Q: What stands out at this site on the target, a diguanylate cyclase from an Actinomycetes bacterium?

A: A phenylalanine on a helix, with a proline, a methionine and leucines nearby and charged residues around them. Every structure and outcome here is computed, with effects judged by comparing predicted interfaces, and none is measured.

Q: The target sequence is: MEPNLSSRKYVDPVSHDGIRDALTQLASPKFFFESLARECARSDRNSTPLTAIRFLLVEDALGGSQVESSSDYEIAIINFSKALNIHSRRSDLSARMARFEFISLLACTEPDTEKYISRVRNGYRDQGFIARASSVLRISKEAPLSLLNRLDRALESN

The starting 65-residue minibinder is: HIPLKPSQTHFLVYLLLLIGEKAIKEGDEEVKQKVLDGLTYLFDNSKDEHVKDVIRNTYIKIASN

Predicted complex (target, then binder):
Amino acid sequence: MEPNLSSRKYVDPVSHDGIRDALTQLASPKFFFESLARECARSDRNSTPLTAIRFLLVEDALGGSQVESSSDYEIAIINFSKALNIHSRRSDLSARMARFEFISLLACTEPDTEKYISRVRNGYRDQGFIARASSVLRISKEAPLSLLNRLDRALESN
Amino acid sequence: HIPLKPSQTHFLVYLLLLIGEKAIKEGDEEVKQKVLDGLTYLFDNSKDEHVKDVIRNTYIKIASN
């Protein structure tokens, strides 16, 4: 049984190197996992903190302008990626993991994590979307997948 | 039998890519086909368009070599 995986629509010359997301230029999932493995090892070697943050963009039904077209979705996604970049340090990494889902890695603890989240949200305000966020501080020697599984289970805040 | 989250799917795709690249280098067509079958399974069980695009790109990369 041959799967229907090939599509002429998929080919995007800008993104085919496997390093950057074509729409946002954030880290690809592949680059993200390679970086995560390195950052976990560095955190253990140096006894330094590592925090993972999940952002989920949700339409803002109660505020602002309503999203009217599919191009408005792509604009919102691009603008959120810009907000991540503006507030990120060179040591921070952000990746797009699904259409409206992003993960950031920060070498910091809870106070600085909360400041980062607040800055990103405030910079993104009035885009027709809100960003729900959750975060986890890595436990010493925790495997990368365990960190991400805990992140997926973490309570979101608005 | 719990649905996979995007991060879990991407991790499996990353592992399949590594295994597939090794199979191509070694000329191991049996393992290559198993990688392609695994990617097909993940594609069929993913709903997010971005996740599906990543899987499709990986499939094409392995299948074309």
């Amino acid at each position: 049984m041959e799967p229907n995986l090939s599509s002429r629509k998929y080919v995007d010359p800008v993104s085919h190197d496997g390093i950057r997301d074509a729409l946002t230029q954030l880290a690809s999932p592949k680059f993200f996992f390679e970086s995560l493995a390195r950052e976990c090892a560095r955190s253990d070697r140096n006894s330094t903190p590592l925090t993972a943050i999940r952002f989920l963009l949700v339409e803002d039904a109660l505020g602002g302008s309503q999203v009217e077209s599919s191009s408005d979705y792509e604009i919102a996604i691009i603008n959120f990626s810009k907000a991540l970049n503006i507030h990120s340090r060179r040591s921070d990494l952000s990746a797009r993991m699904a259409r409206f889902e992003f993960i950031s890695l920060l070498a910091c603890t809870e106070p600085d994590t909360e400041k980062y989240i607040s800055r990103v949200r405030n910079g993104y305000r009035d885009q027709g979307f809100i960003a729900r966020a959750s975060s986890v501080l890595r436990i010493s020697k925790e495997a990368p997948l365990s960190l991400l599984n805990r992140l997926d289970r973490a309570l979101e805040s608005n | 039998h719990i649905p996979l989250k995007p991060s879990q799917t991407h991790f499996l795709v990353y592992l399949l890519l590594l295994i597939g690249e090794k199979a191509i280098k070694e000329g191991d067509e049996e393992v290559k086909q198993k990688v392609l079958d695994g990617l097909t399974y993940l594609f069929d069980n993913s709903k997010d368009e971005h996740v599906k695009d990543v899987i499709r790109n990986t499939y094409i990369k392995i299948a074309s070599n």

How do they meet?

A: The binder's first helix lies across target P29, K30, F33 and L145, while a loop and its third helix meet target R96 to R99. Each mutant is made from the best binder so far, the parent.

Q: Do L17D and N57S reduce predicted affinity?

A: No, they raise it, and both carry forward. On the first helix, L17 only rested against target K30, whereas aspartate forms a salt bridge with it. On the third, S57 gains contact with target P13. The pose shifts, so binder E21 also pairs with K30, though binder K61 comes near that like charge. Charge pairing plausibly helps, but neither mutation is isolated.

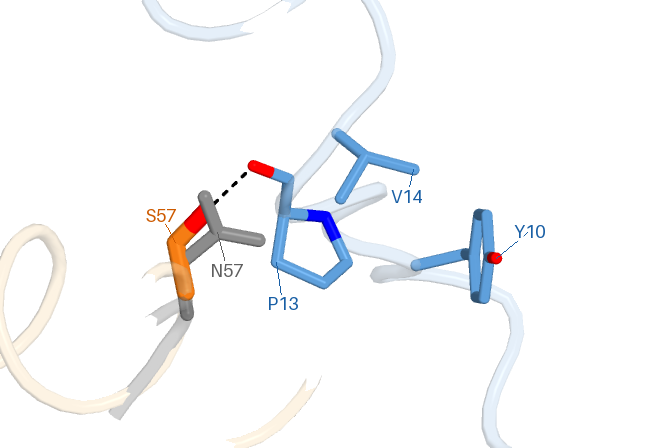
N57S near target Y10, P13 and V14, with the old side chain gray, the new one orange and target residues blue. Dashes in these pictures mark polar contacts in a single prediction; the description keeps to bonds found in a majority of the models.

Q: Tell me whether S57L affects binding.

A: It seems to: predicted binding weakens, so serine stays. Leucine loses the contact with target P13, suggesting that a small side chain fits better here.

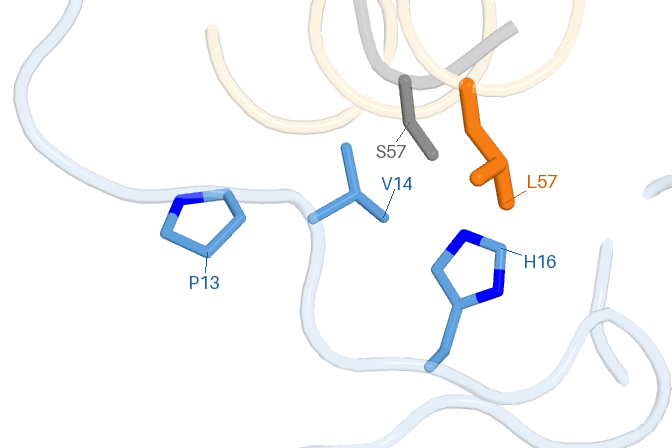
S57L near target P13, V14 and H16.

Q: Does D48V bring about stronger binding than the parent's?

A: No, predicted binding weakens sharply, and the mutant is dropped. In the loop, D48 lies against target A98 and R99 and hydrogen-bonds to the R99 backbone. Valine's side chain cannot make that bond, which may be why no reliable complex emerges.

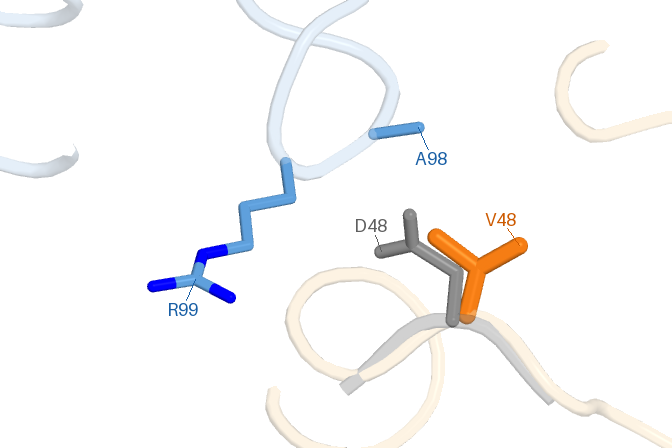
D48V, laid onto the parent's pose, near target A98 and R99.

Q: Does H10N lower affinity?

A: No, modelled affinity rises, and this becomes the parent. Like histidine, the smaller asparagine sits against target P29, F33 and M97 and hydrogen-bonds to the M97 backbone. Elsewhere, binder H50 reaches target P13 but loses its bond to R96, and binder V54 leaves target P29. These contacts don't clearly explain the gain.

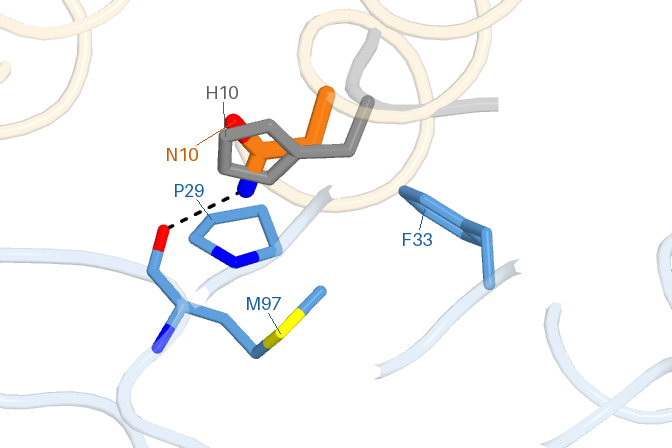
H10N near target P29, F33 and M97.

Q: Tell me whether Q8W, D17W and D53F make a difference.

A: They seem to: predicted binding is far weaker, and none is kept. W8 covers target L145 and N149, and F53 spreads over target D12 to V14. But W17 cannot form a salt bridge with target K30, and binder E21 loses its own. The added bulk apparently fails to make up for lost charge pairing.

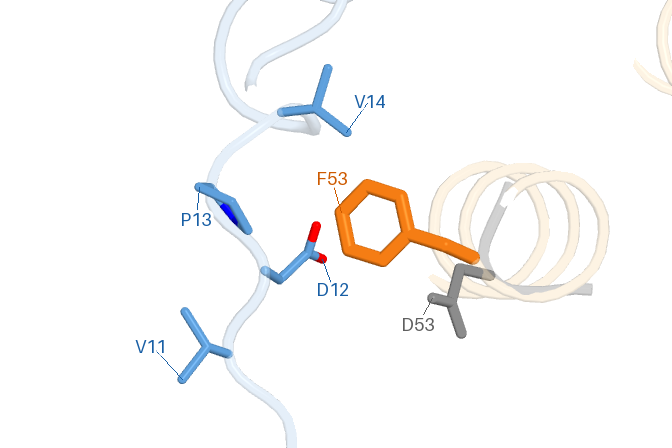
D53F near target V11, D12, P13 and V14.

Q: Do S7D, D17S and I55Q strengthen binding?

A: No, computed binding falls steeply, so the parent stands. S7, early in the first helix, hydrogen-bonded to target D152. In a shifted pose, aspartate pairs with target R54 but sits near the like charges of E101 and D152. S17 gives up the bridge to target K30, and position 55 has no lasting contact either way. Repulsion and the missing bridge could both contribute.

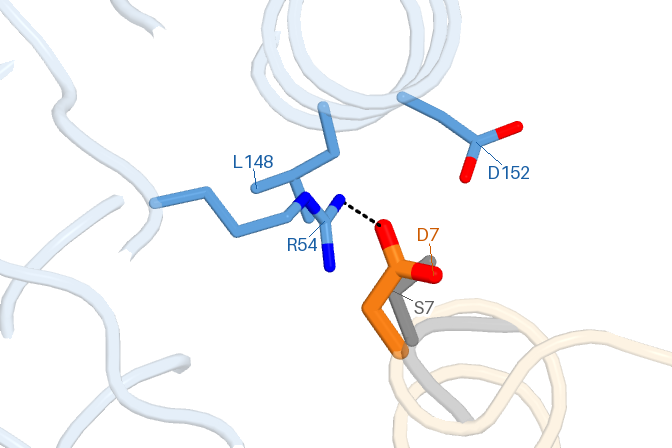
S7D near target R54, L148 and D152.

Q: Do T40I, H50K and R56M reduce affinity?

A: Yes, predicted affinity drops greatly, and they are discarded. In the parent, second-helix T40 bonds to the target M1 backbone, H50 bonds to target D21 beside R96 and R99, and R56 rests on target L5 and Y10. Lysine might be repelled by those target arginines, but without a dependable pose the cause stays open.

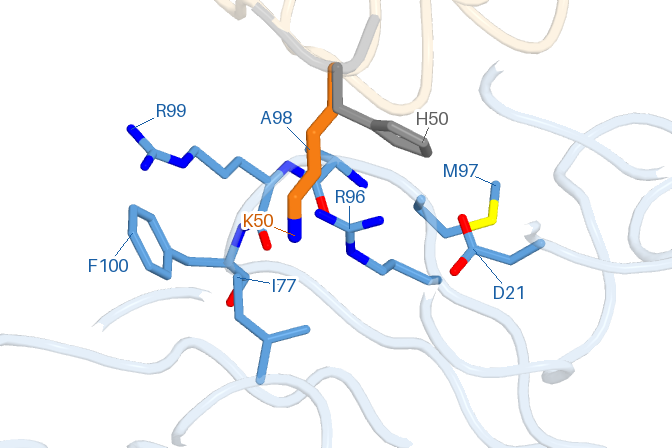
H50K, laid onto the parent's pose, near target D21, R96, M97, A98 and R99.

Q: Tell me whether N10V and R56Q affect binding.

A: They seem to: modelled binding weakens greatly, so neither stays. Valine still touches target P29 and F33 but loses M97 and its backbone hydrogen bond. Q56 keeps target L5 but loses Y10, and the third helix loses contacts with target P13. The missing bond is a plausible cause, though not an isolated one.

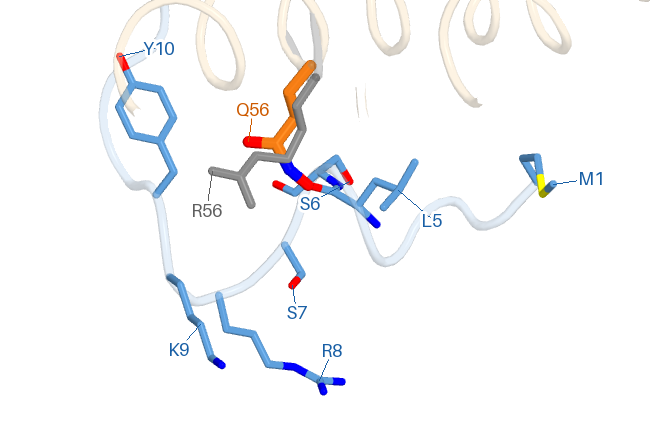
R56Q near target L5, R8 and Y10.

Q: Do S7K, E21Y and K61W give stronger binding?

A: No, predicted binding is much weaker, and the parent remains. The mutations remove binder K61's like charge near target K30, but also E21's salt bridge to it, and replace the serine bonded to target D152. No trustworthy pose shows which matters most.

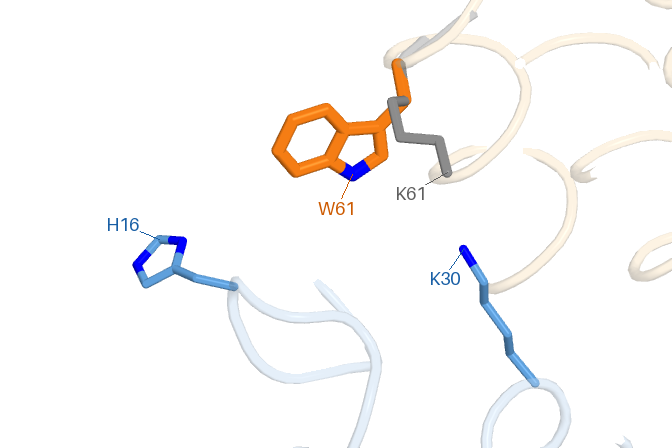
K61W, laid onto the parent's pose, near target H16 and K30.

Q: Do F11M, Y14N and F43W cost affinity?

A: Yes, a great deal in the prediction, and they are set aside. On the first helix, F11 covers target F33 and L145, and Y14 covers K30, F33 and E34. Binder F43 only grazes target R8. Removing both rings from around target F33 may be why no convincing complex forms.

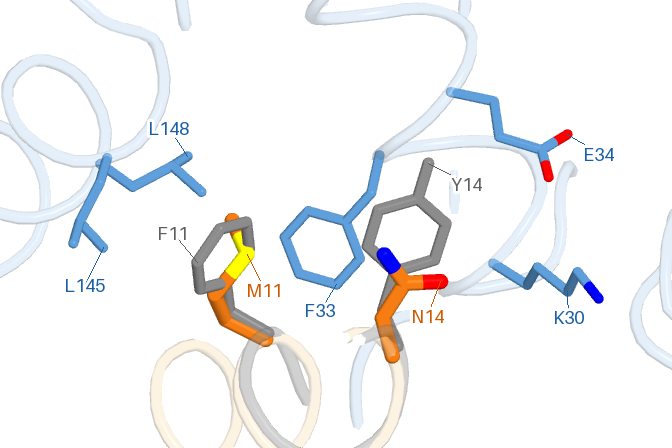
F11M and Y14N near target K30, F33, E34 and L145.

Q: Tell me whether S7W changes binding.

A: It seems to: predicted binding improves, making this the parent. Tryptophan, whose ring carries an NH donor, keeps a hydrogen bond to target D152 and also lies against F33, L148 and N149. The pose shifts, trading contacts with target P13 and A98 for one with P29. Covering more surface while keeping the bond probably explains the gain.

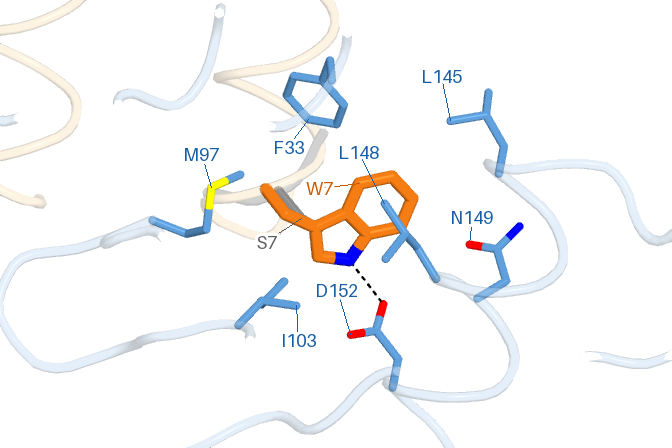
S7W near target F33, L148, N149 and D152.

Q: Does Y14F bind more strongly than the parent?

A: No, predicted binding about matches it, so tyrosine stays. Phenylalanine touches the same target K30, F33 and E34, although binder N10 slips off F33. The hydroxyl appears dispensable.

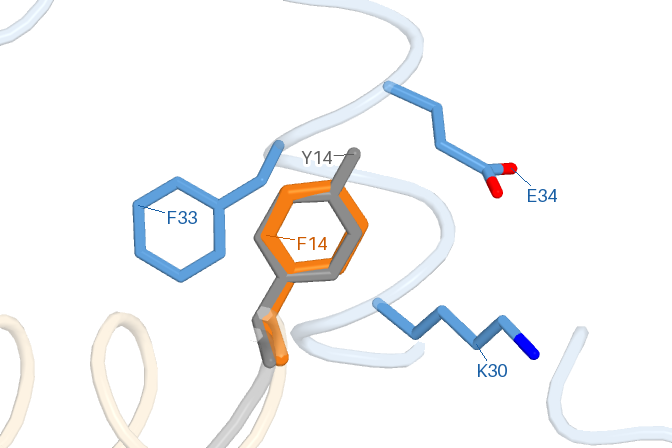
Y14F near target K30, F33 and E34.

Q: Do F11Y and I60M reduce affinity?

A: No, computed affinity stays about level, and the parent is retained. Tyrosine covers target F33 and L145 as phenylalanine did, so a hydroxyl seems tolerated. Position 60, on the third helix, makes no lasting target contact with either side chain.

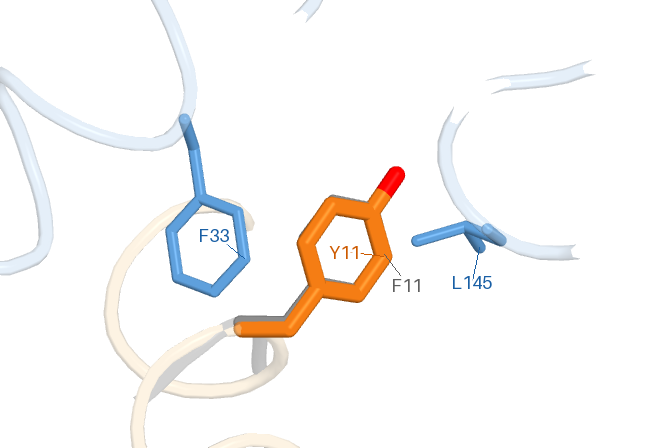
F11Y near target F33 and L145.

Q: Tell me whether Y14E, E21D and R56H affect binding.

A: They seem to: predicted binding weakens, and they are not kept. E14 touches target K30 but loses F33 and E34. In a shifted pose, both the shorter D21 and binder D17 lack bridges to target K30. H56 bonds to the target L5 backbone and binder E49 pairs with target R8, apparently too little compensation.

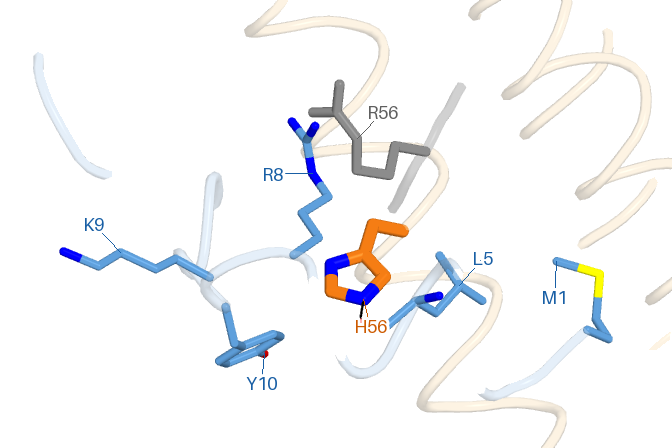
R56H near target L5, R8 and Y10.

Q: Do W7Y and N10R bring stronger binding?

A: No, modelled binding is far weaker, and both are dropped. They replace the residues that bond to target D152 and the M97 backbone. Arginine may be too long for the spot beside target P29 and F33, but no reliable pose confirms this.

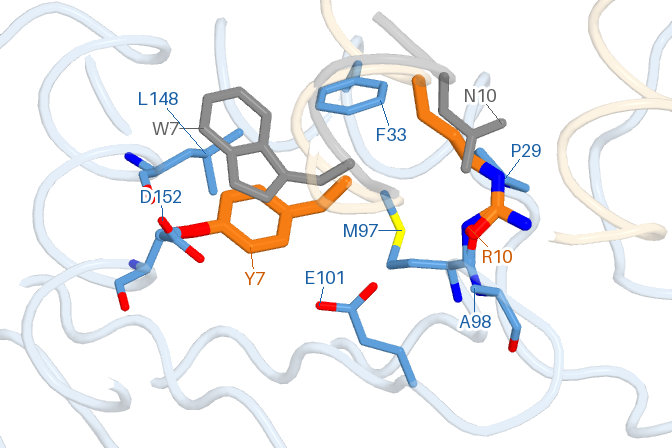
W7Y and N10R, laid onto the parent's pose, near target P29, F33, M97 and D152.

Q: Do F11W, V13T and H50F reduce affinity?

A: No, predicted affinity rises, and they carry forward together. W11 keeps a ring on target F33 and L145, while position 13 stays off the interface. As the pose shifts, F50 gives up histidine's bond to target D21 but nestles among D21, P29 and R96 to R99. Either new ring may fit better; neither is tested alone.

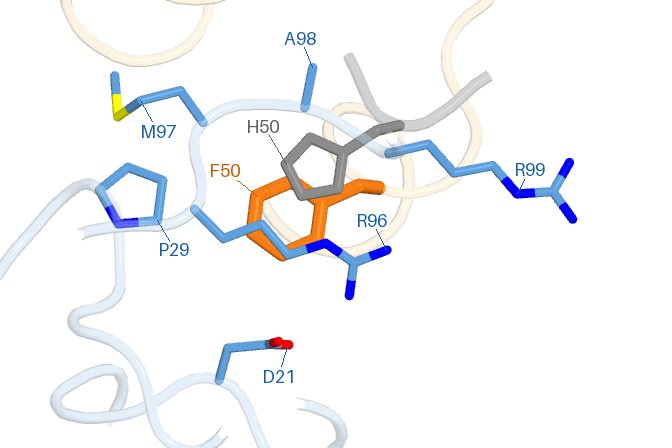
H50F near target D21, P29, R96, M97, A98 and R99.

Q: Which design comes out best?

A: That last mutant, predicted to bind far better than the start, with a confidently modelled interface. It carries S7W, H10N, F11W, V13T, L17D, H50F and N57S.

Its sequence is: HIPLKPWQTNWLTYLLDLIGEKAIKEGDEEVKQKVLDGLTYLFDNSKDEFVKDVIRSTYIKIASN

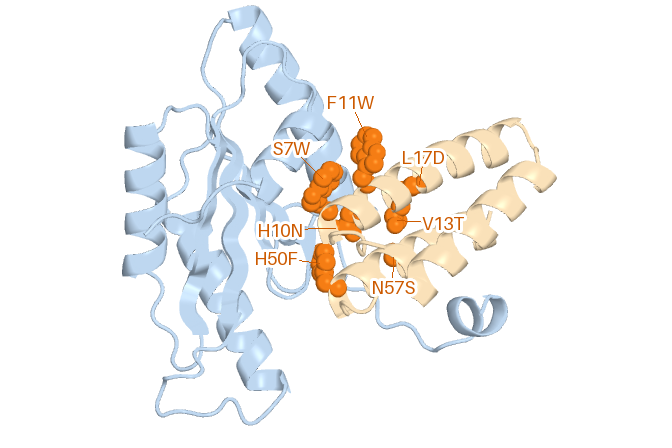
The final complex, with the target pale blue, the binder pale orange and side chains that differ from the start as orange spheres.

Q: What does this target want from a binder?

A: The predictions favor tryptophan at binder position 7, against target L148 and D152, and aromatic rings at 11 and 14, around target F33. They favor asparagine at 10 and aspartate at 48, bonding to the backbones of target M97 and R99. With less certainty, since these came with other mutations, they favor aspartate at 17 for target K30 and phenylalanine at 50 beside target R96 to R99.

They disfavor valine at 48 and leucine at 57. Combined mutations also caution against stripping the rings from target F33, breaking the salt bridges to K30, or placing an acid beside D152.